Side-chain replacements in a nanobody designed against a fish MHC class II antigen

The target, an MHC class II antigen from Cyprinoidei (possibly a single domain of it): MHGHILQLCVIQAVASFLHLEPKTATVLRGSEVHFNCSTDETWTVMTWLLGGRPVLSISEVHGPLGTDDSVRTVNHSLSSVSVWELVLMNASFSPTVQELTCELLPTTLSRSTADLFVQEPFHVDVGHVCD

The starting design, a 114-residue nanobody: DVQLQESGGGLVQAGGSLRLSCAASGSTSSIFEGGWWRQAPGKEREFVARIVRGVGIRLADSVKGRFTISIDSAENTLALQMNRLKPEDTAVYYCFALLRRFYWGQGTQVTVSS

Folding the sequences together gives this model.
């Protein structure tokens, strides 16, 4: 009897996730916009980028490390799932479409992205009101 | 008042190299996190590279294998080494750094000729 085929120990890995929600938001210029980034992955720093520019960095251990004046953050994490909310306090019209990214380090996960669409408020010319 | 001073941009032929530097002045804090984004005329802003000291590095797929990023804590400087440059890398490159808050550079032009 020659050697046994090495039994592969199939480790059923629970798939890690990184979710940024909502994936699309359409808002009026100047509005407050809310996004949640959630993950069950181990991470050290979470960085939020708007159009490639960082606007928020969070240490898993120490909390928010630095923010742009245009954002604030709220921790909604549970014991096994990190959930951080980014609040963009005054949506800019330029550019009218921006990519929001939530990115973890150190991790092998891809970053998670969402699209932000910003519109001008409707304007009514009150000077043309009929008699 | 904290300022980020960018240097190292310019004109280079395809296949060449440039090293961008971004020095933080006016701060008692060391750079903890920093990176580059770029914008070509008529195009959207594009992430290039990010480093968090003692934690890790992320590079855009379009520059992996060609660009490297580092922090020099003694000089309080970010560096982006750009090798094997392509015409597609032509853009204004903006550094950013986290000290006590995020700061942004004014941009430096990189032009890669065929």
């Amino acid at each position: 009897m020659h050697g046994h085929i090495l039994q592969l120990c199939v480790i059923q890995a629970v798939a890690s996730f990184l979710h940024l929600e909502p994936k699309t938001a359409t808002v009026l210029r100047g509005s407050e916009v809310h996004f949640n980034c959630s993950t069950d992955e181990t991470w050290t720093v979470m960085t939020w980028l708007l159009g490639g520019r960082p606007v928020l960095s969070i240490s898993e251990v120490h909390g928010p490390l630095g923010t742009d004046d245009s954002v604030r953050t709220v921790n909604h994490s549970l014991s096994s799932v990190s959930v951080w909310e980014l609040v963009l306090m005054n949506a800019s019209f330029s550019p009218t479409v921006q990519e929001l990214t939530c990115e973890l380090l150190p991790t092998t996960l891809s970053r998670s992205t969402a699209d932000l669409f910003v519109q001008e408020p409707f304007h009514v010319d009150v000077g043309h009101v009929c008699d | 008042d904290v300022q980020l001073q960018e240097s190292g941009g310019g004109l280079v032929q395809a296949g060449g190299s440039l090293r961008l530097s971004c020095a933080a002045s006016g701060s008692t804090s060391s750079i903890f996190e920093g990176g580059w984004w770029r914008q070509a005329p008529g195009k959207e802003r594009e992430f290039v590279a990010r480093i968090v000291r003692g934690v890790g590095i992320r590079l855009a797929d379009s520059v992996k294998g060609r660009f490297t990023i580092s922090i020099d804590s003694a000089e309080n400087t970010l560096a982006l080494q750009m090798n094997r440059l392509k015409p597609e890398d032509t853009a204004v490159y903006y550094c950013f750094a986290l000290l006590r808050r995020f700061y942004w550079g004014q941009g430096t032009q990189v032009t890669v000729s065929s």

The site lay mostly on the target's strands. It included a largely nonpolar stretch from Pro54 to Leu56 beside the loop residues Leu65 and Gly66, the hydroxyl groups of Thr47 and Ser57, and a patch where Val45 and Leu105 lay near the acidic Glu103. The nanobody met it with all three binding loops (CDR1 to CDR3) and part of its framework. Residues are numbered sequentially along each chain, without an antibody numbering scheme.

All structures and binding outcomes here were computed, and none was tested by experiment. Each candidate was made from the running best, initially the starting design, and compared with it. Replacements were always in the binder.

The first candidate carried Glu33Gln in CDR1, where the glutamate hydrogen-bonded to the target's Thr47 and Ser57. Predicted binding was weaker. Glutamine kept both partners, so the contacts alone did not explain the drop, although a charged carboxylate may accept hydrogen bonds from hydroxyls more strongly than a neutral amide.

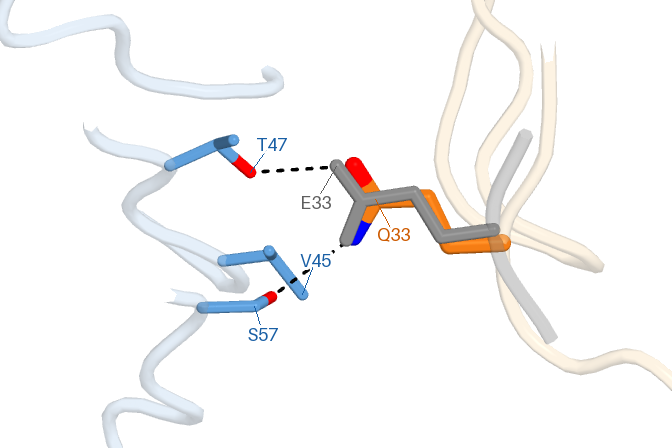
Glu33Gln, with the old side chain in gray, the new one in orange and the target's Val45, Thr47 and Ser57 in blue. Dashes in these pictures mark polar contacts in a single prediction; a bond that most other predictions lack is treated as absent in the text.

Arg50Phe changed a CDR2 arginine that formed a salt bridge with the target's Glu103, hydrogen-bonded to Thr47 and lay against Leu105. This candidate ranked far worse, and no reliable complex emerged. A phenyl ring offers neither charge nor hydrogen-bond donors, which probably left the polar partners unsatisfied.

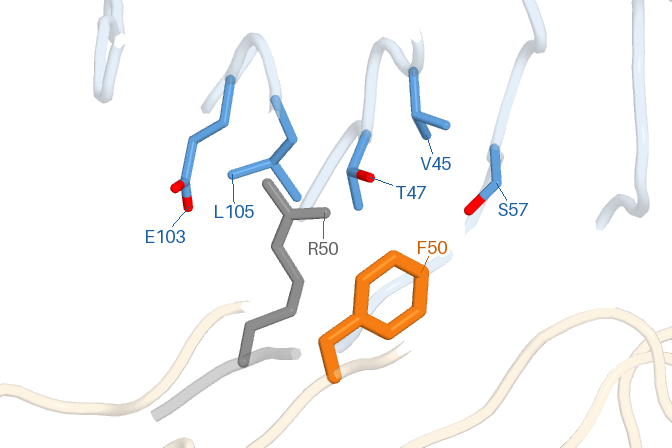
Arg50Phe with the target's Thr47, Glu103 and Leu105.

In CDR3, Phe102Tyr added a hydroxyl to a ring resting on the target's Pro54, Val55, Leu56 and Gly66. The calculation favored it, and it became the running best. Tyrosine still covered Pro54 to Leu56 and now hydrogen-bonded to Ser57, while the binder's Arg58 gained a bond to the backbone of target Leu104. The hydroxyl seemed to suit the polar edge of this nonpolar patch.

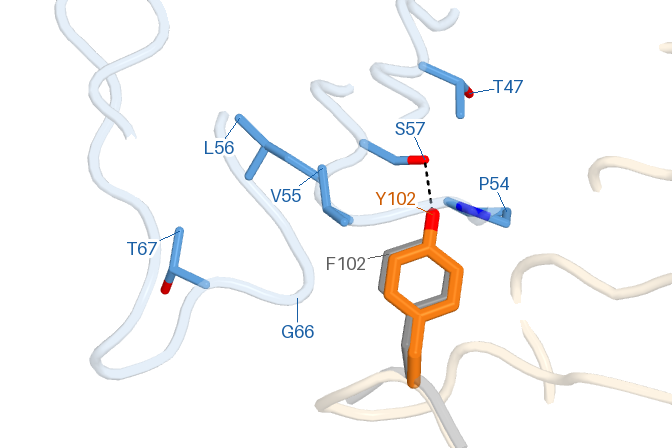
Phe102Tyr with target residues Pro54 through Ser57 and Gly66.

Ser29Phe/Arg53Pro/Tyr102Phe altered two binder residues with no lasting target contact and removed the hydroxyl bonded to target Ser57. The result was a better predicted binder, and all three replacements were carried forward. Phe29 and Pro53 made no steady contacts either, and Phe102 resumed its original packing. Since tyrosine had outdone phenylalanine on its own, the gain probably came from position 29 or 53, perhaps through loop shape, but the contacts did not show how.

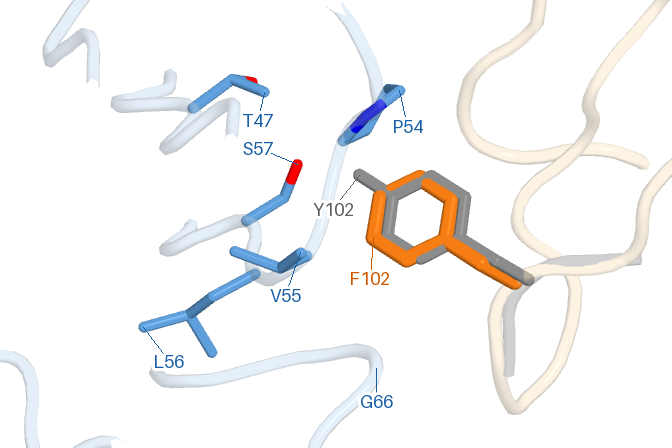
Tyr102Phe with target residues Pro54 through Ser57 and Gly66.

Phe32Leu/Phe102Leu exchanged two rings, the first lying on the target's Val45 and Leu65 and the second on Pro54 to Leu56 and Gly66. Predicted binding was much weaker, with no dependable placement of the binder. Leucine is nonpolar but smaller and not flat, so it may have covered either surface too poorly.

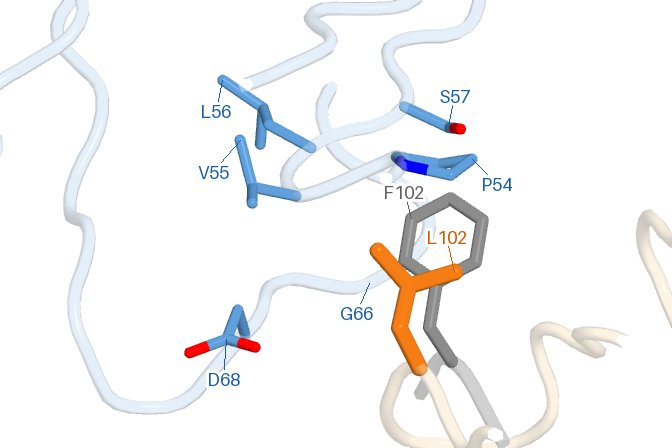
Phe102Leu with the target's Pro54, Val55, Leu56 and Gly66.

Phe102Gln put a polar chain in place of the ring on the target's Pro54 to Leu56. It ranked worse. Glutamine bonded to the Pro54 backbone and touched target Val55, but left Leu56 and Gly66, and the binder's Trp104 lost its packing on target Arg53 and Pro54. The new hydrogen bond apparently did not repay the lost nonpolar contact.

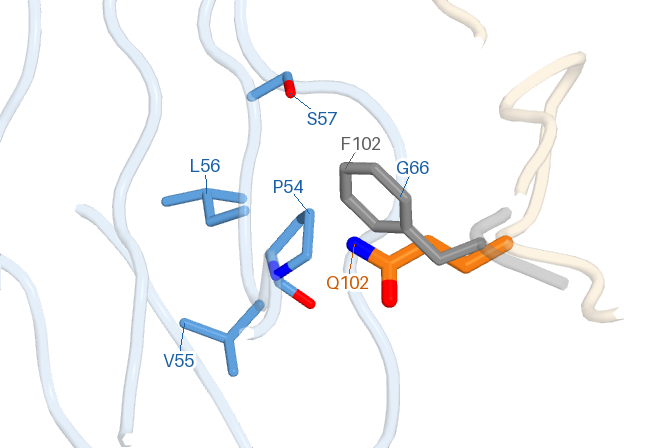
Phe102Gln with target residues Pro54 through Ser57 and Gly66.

Pro53Glu/Val55Ile changed two CDR2 residues. The proline had no steady contact, while the valine sat against the target's Thr44, Val45 and Leu105. The calculation strongly disfavored the pair. Glu53 found no partner, and Ile55 kept Thr44 and Leu105 but lost Val45. So small a contact change explained little; altered loop shape or crowding by isoleucine was possible.

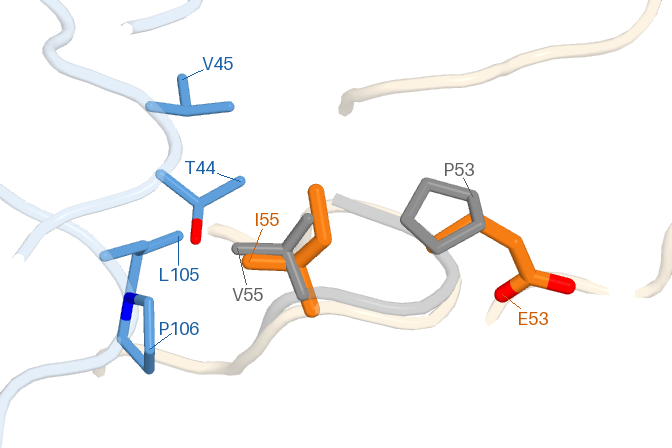
Val55Ile and Pro53Glu with the target's Thr44, Val45, Leu105 and Pro106.

Phe32Leu/Arg100Lys replaced the ring on the target's Val45 and Leu65, along with a CDR3 arginine that only grazed Gly66. This was a much poorer predicted binder. Lys100 made a backbone-to-backbone hydrogen bond with target Thr67, but Leu32 held no steady contact, and the binder's Val52 also left Val45. Lost packing in that area was the likelier cause.

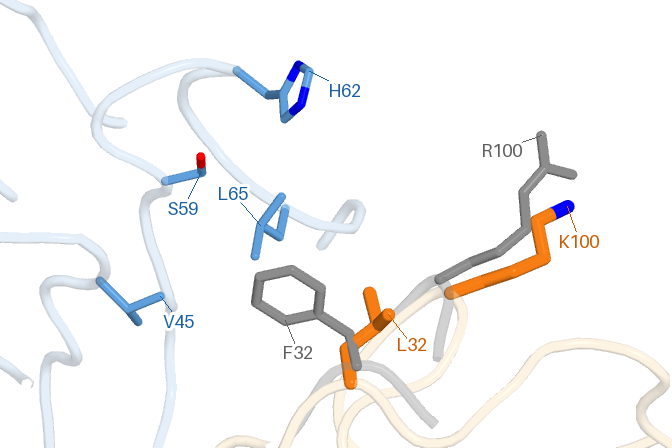
Phe32Leu and Arg100Lys with the target's Val45, Ser59, His62 and Leu65.

Phe32Val/Ile57Val/Phe102Asp took away the rings on target Val45 and Pro54 and shortened an isoleucine that brushed target Leu105 and Thr107. It ranked far worse and yielded no trustworthy complex. Burying a carboxylate against a nonpolar patch is usually costly, though the blame could not be divided among the three.

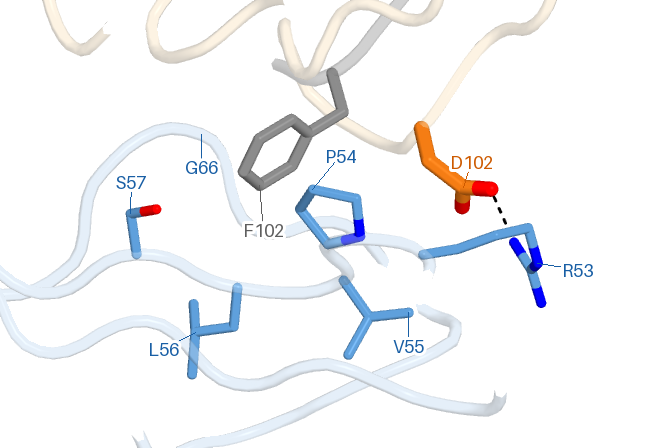
Phe102Asp with target residues Arg53 through Ser57 and Gly66.

Phe32Val/Arg100Ile/Arg101His combined removal of the ring on the target's Val45 and Leu65 with changes to two arginines that skimmed the loop around Gly66. Predicted binding fell sharply. His101 bonded to the backbone of target Thr67 and Ile100 stayed marginal, while Val32 reached Leu65 but not Val45. Valine was probably too short to span both.

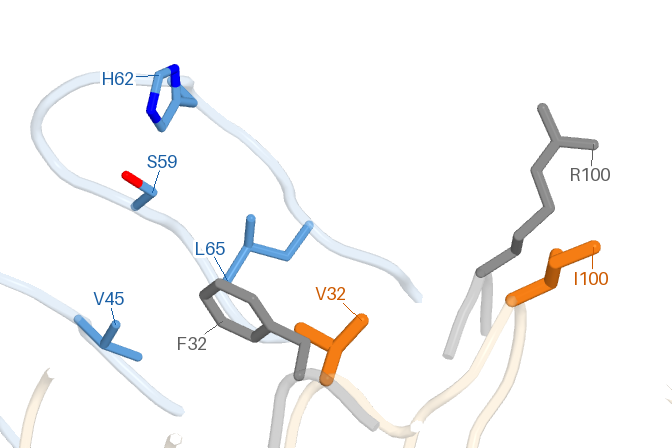
Phe32Val and Arg100Ile with the target's Val45, Ser59, His62 and Leu65.

Arg58Glu/Phe102Ile reversed a charge that paired with the target's Glu103, close to Arg111, and replaced the ring on Pro54 to Leu56. The candidate was heavily disfavored by the calculation, which could not place it with confidence. Repulsion from Glu103 and poor coverage by the branched isoleucine were both plausible reasons.

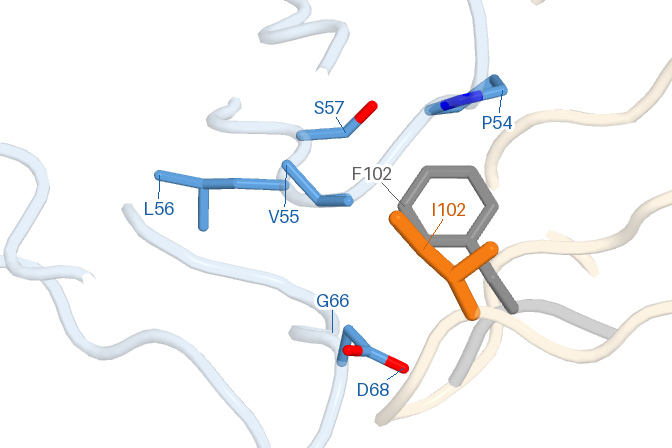
Phe102Ile with the target's Pro54, Val55, Leu56 and Gly66.

Val55Ala/Phe102Trp shrank the side chain on the target's Thr44, Val45 and Leu105 and enlarged the ring on Pro54 to Leu56. Predicted binding was essentially unchanged, so the running best stayed. Ala55 kept Thr44 and Leu105, and Trp102 lay on Pro54 and Gly66. Either both were tolerated or their effects cancelled, and contact between position 55 and target Val45 appeared dispensable.

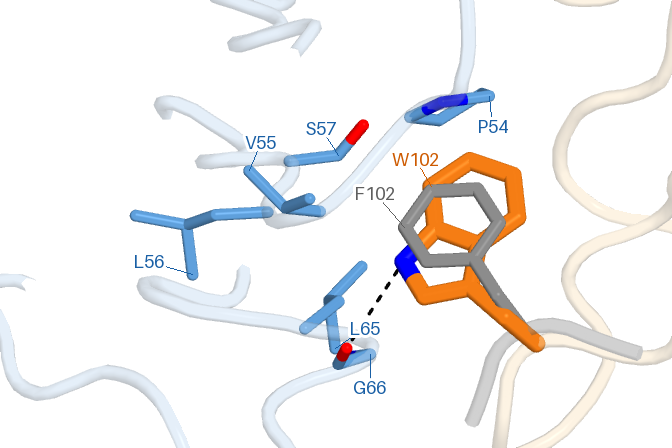
Phe102Trp with the target's Pro54, Val55, Leu56 and Gly66.

Phe32Leu/Leu98Phe swapped the side chains of two binder residues that both touched the target's Leu65. It was a far poorer predicted binder, without a reliable binding position. A ring at 98 apparently could not stand in for one at 32, and may itself have crowded Leu65.

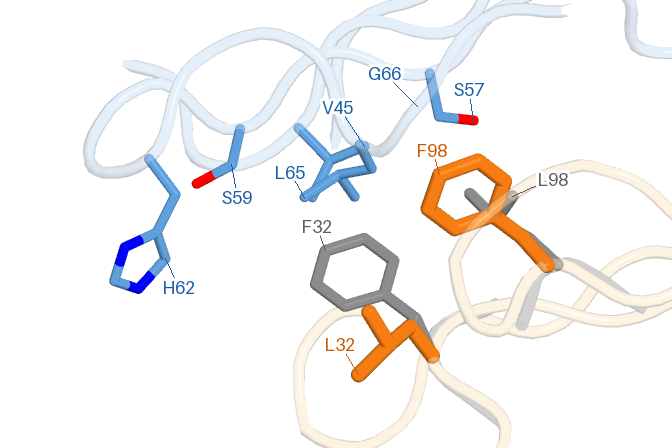
Leu98Phe and Phe32Leu with the target's Val45, Leu65 and Gly66.

Glu33Gln/Val55Ile/Leu99Ile changed the glutamate bonded to the target's Thr47 and Ser57, the valine on Thr44, Val45 and Leu105, and a leucine with no steady contact. The combination ranked much worse. Gln33 held only Ser57, Ile55 traded Val45 and Leu105 for Pro106, and Ile99 stayed out of contact. Glu33Gln had been unfavorable alone, and the bulkier isoleucine may have added to that by displacing CDR2.

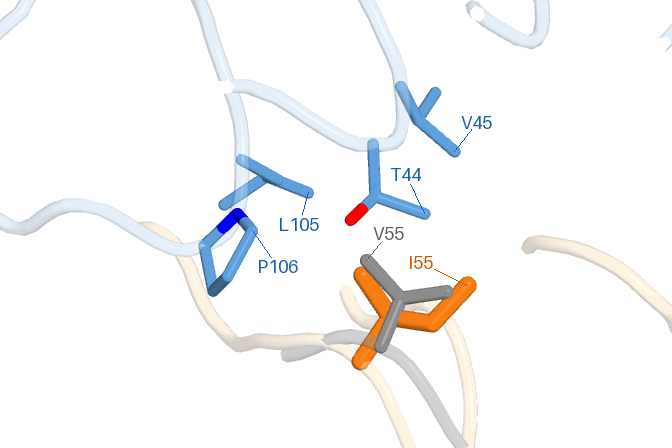
Val55Ile with the target's Thr44, Val45, Leu105 and Pro106.

Leu99Phe/Phe102Tyr enlarged that non-contacting leucine and returned the hydroxyl to the ring on the target's Pro54 to Leu56. Predicted binding was stronger, making this the running best. Tyr102 kept all the ring's packing and bonded to Ser57, while Phe99 only brushed Leu65. The binder's Arg100 gained a backbone bond with target Gly66, though Glu33 lost its bond to Thr47. Tyrosine's earlier result suggested that it contributed, while the share of Phe99 remained unknown.

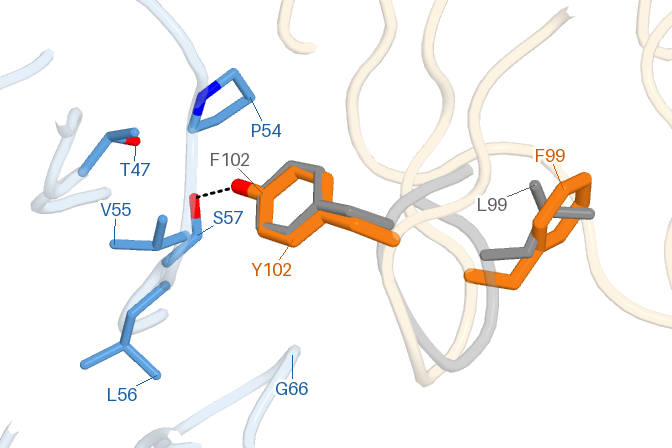
Phe102Tyr and Leu99Phe with the target's Thr47, Pro54 through Ser57, and Gly66.

Leu98Arg/Arg101Lys replaced the leucine on the target's Leu65 and an arginine in faint contact with Gly66 to Asp68. The calculation disfavored this by a wide margin and gave no convincing complex. Forcing a charge against Leu65 seemed more damaging than exchanging one basic residue for another, but neither was tried alone.

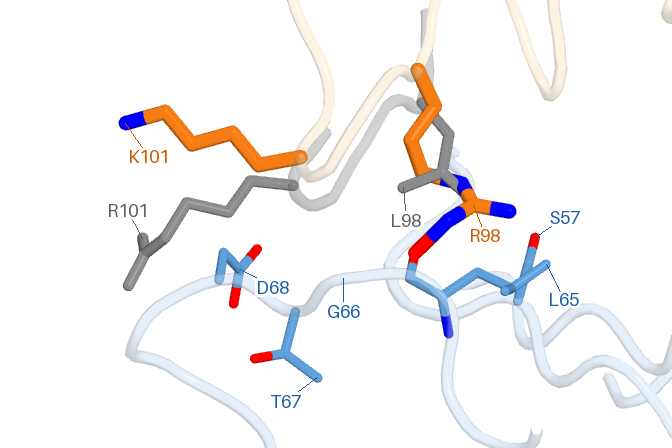
Leu98Arg and Arg101Lys with target residues Leu65 through Asp68.

Phe96Trp/Arg100Tyr changed a ring on the target's Pro54 and the residue whose backbone bonded to Gly66. This candidate ranked better and took over as the running best. Both new residues kept those contacts. Elsewhere, Glu33 regained target Thr47, Arg50 packed against Glu103, and Tyr102 added a bond to the Leu56 backbone. The pair may have seated the whole interface more snugly, though neither could be credited separately.

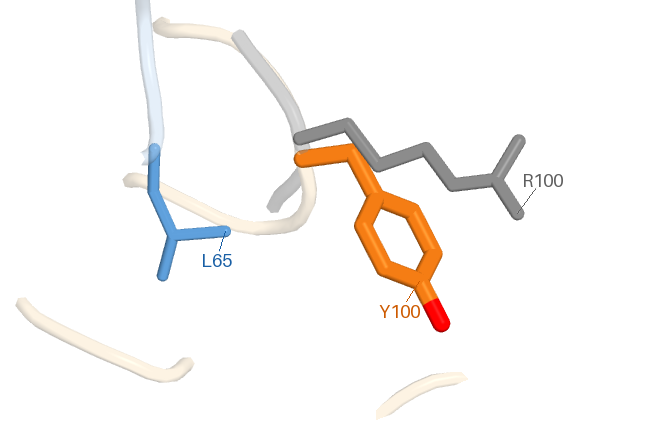
Arg100Tyr with the target's Leu65.

Arg50Phe/Tyr102Val removed the arginine paired with the target's Glu103 and Thr47, and the tyrosine that covered Pro54 to Leu56 and bonded to Ser57. Predicted binding was far weaker, and no credible complex formed. Arg50Phe alone had done the same, so the cost of valine could not be judged.

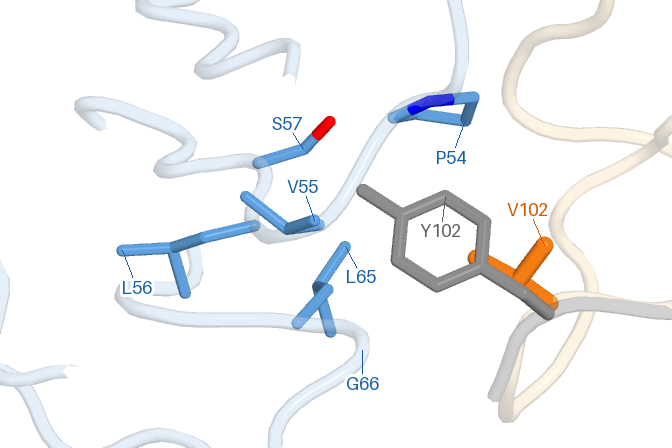
Tyr102Val, laid onto the earlier design's pose, with the target's Pro54 through Ser57, Leu65 and Gly66.

The best design overall was the Phe96Trp/Arg100Tyr candidate, which differed from the start by Ser29Phe/Arg53Pro/Phe96Trp/Leu99Phe/Arg100Tyr/Phe102Tyr. It ranked far better than the starting design, and its interface was predicted with confidence.

Its sequence: DVQLQESGGGLVQAGGSLRLSCAASGSTFSIFEGGWWRQAPGKEREFVARIVPGVGIRLADSVKGRFTISIDSAENTLALQMNRLKPEDTAVYYCWALFYRYYWGQGTQVTVSS

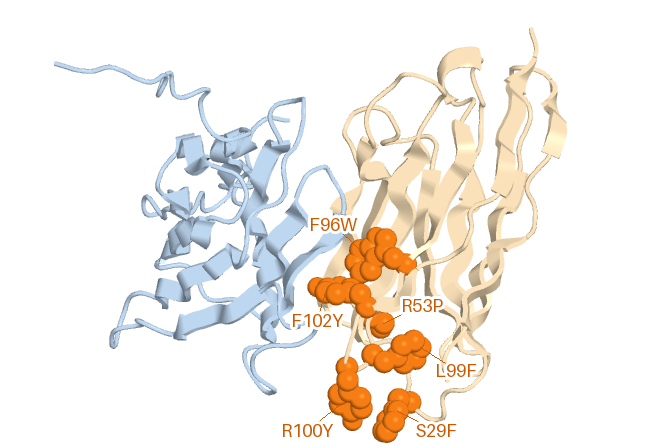
The final complex, with the target in pale blue, the binder in pale orange and side chains that differ from the start as orange spheres.

Against this target, the predictions favored aromatic rings on the nonpolar patches and charged groups at the polar center. Binder position 102 did best with a ring over the target's Pro54 to Leu56, especially tyrosine, which also reached Ser57. Phe32 belonged on target Val45 and Leu65: every candidate with a smaller residue there ranked far worse, although each carried other replacements too. The calculation preferred Glu33 facing the target's Thr47 and Ser57, and Arg50 facing Thr47 and Glu103. With less direct evidence, it supported Arg58 by target Glu103, Leu98 on Leu65 and a small side chain at binder position 55.

The predictions argued against removing the charge at 33 or 50, reversing it at 58, placing non-aromatic residues at 32 or 102, putting arginine or phenylalanine at 98, and using isoleucine at 55. Apart from Tyr102, the favored replacements (Phe29, Pro53, Trp96, Phe99 and Tyr100) came only in combinations and made few direct contacts, so they are best kept together.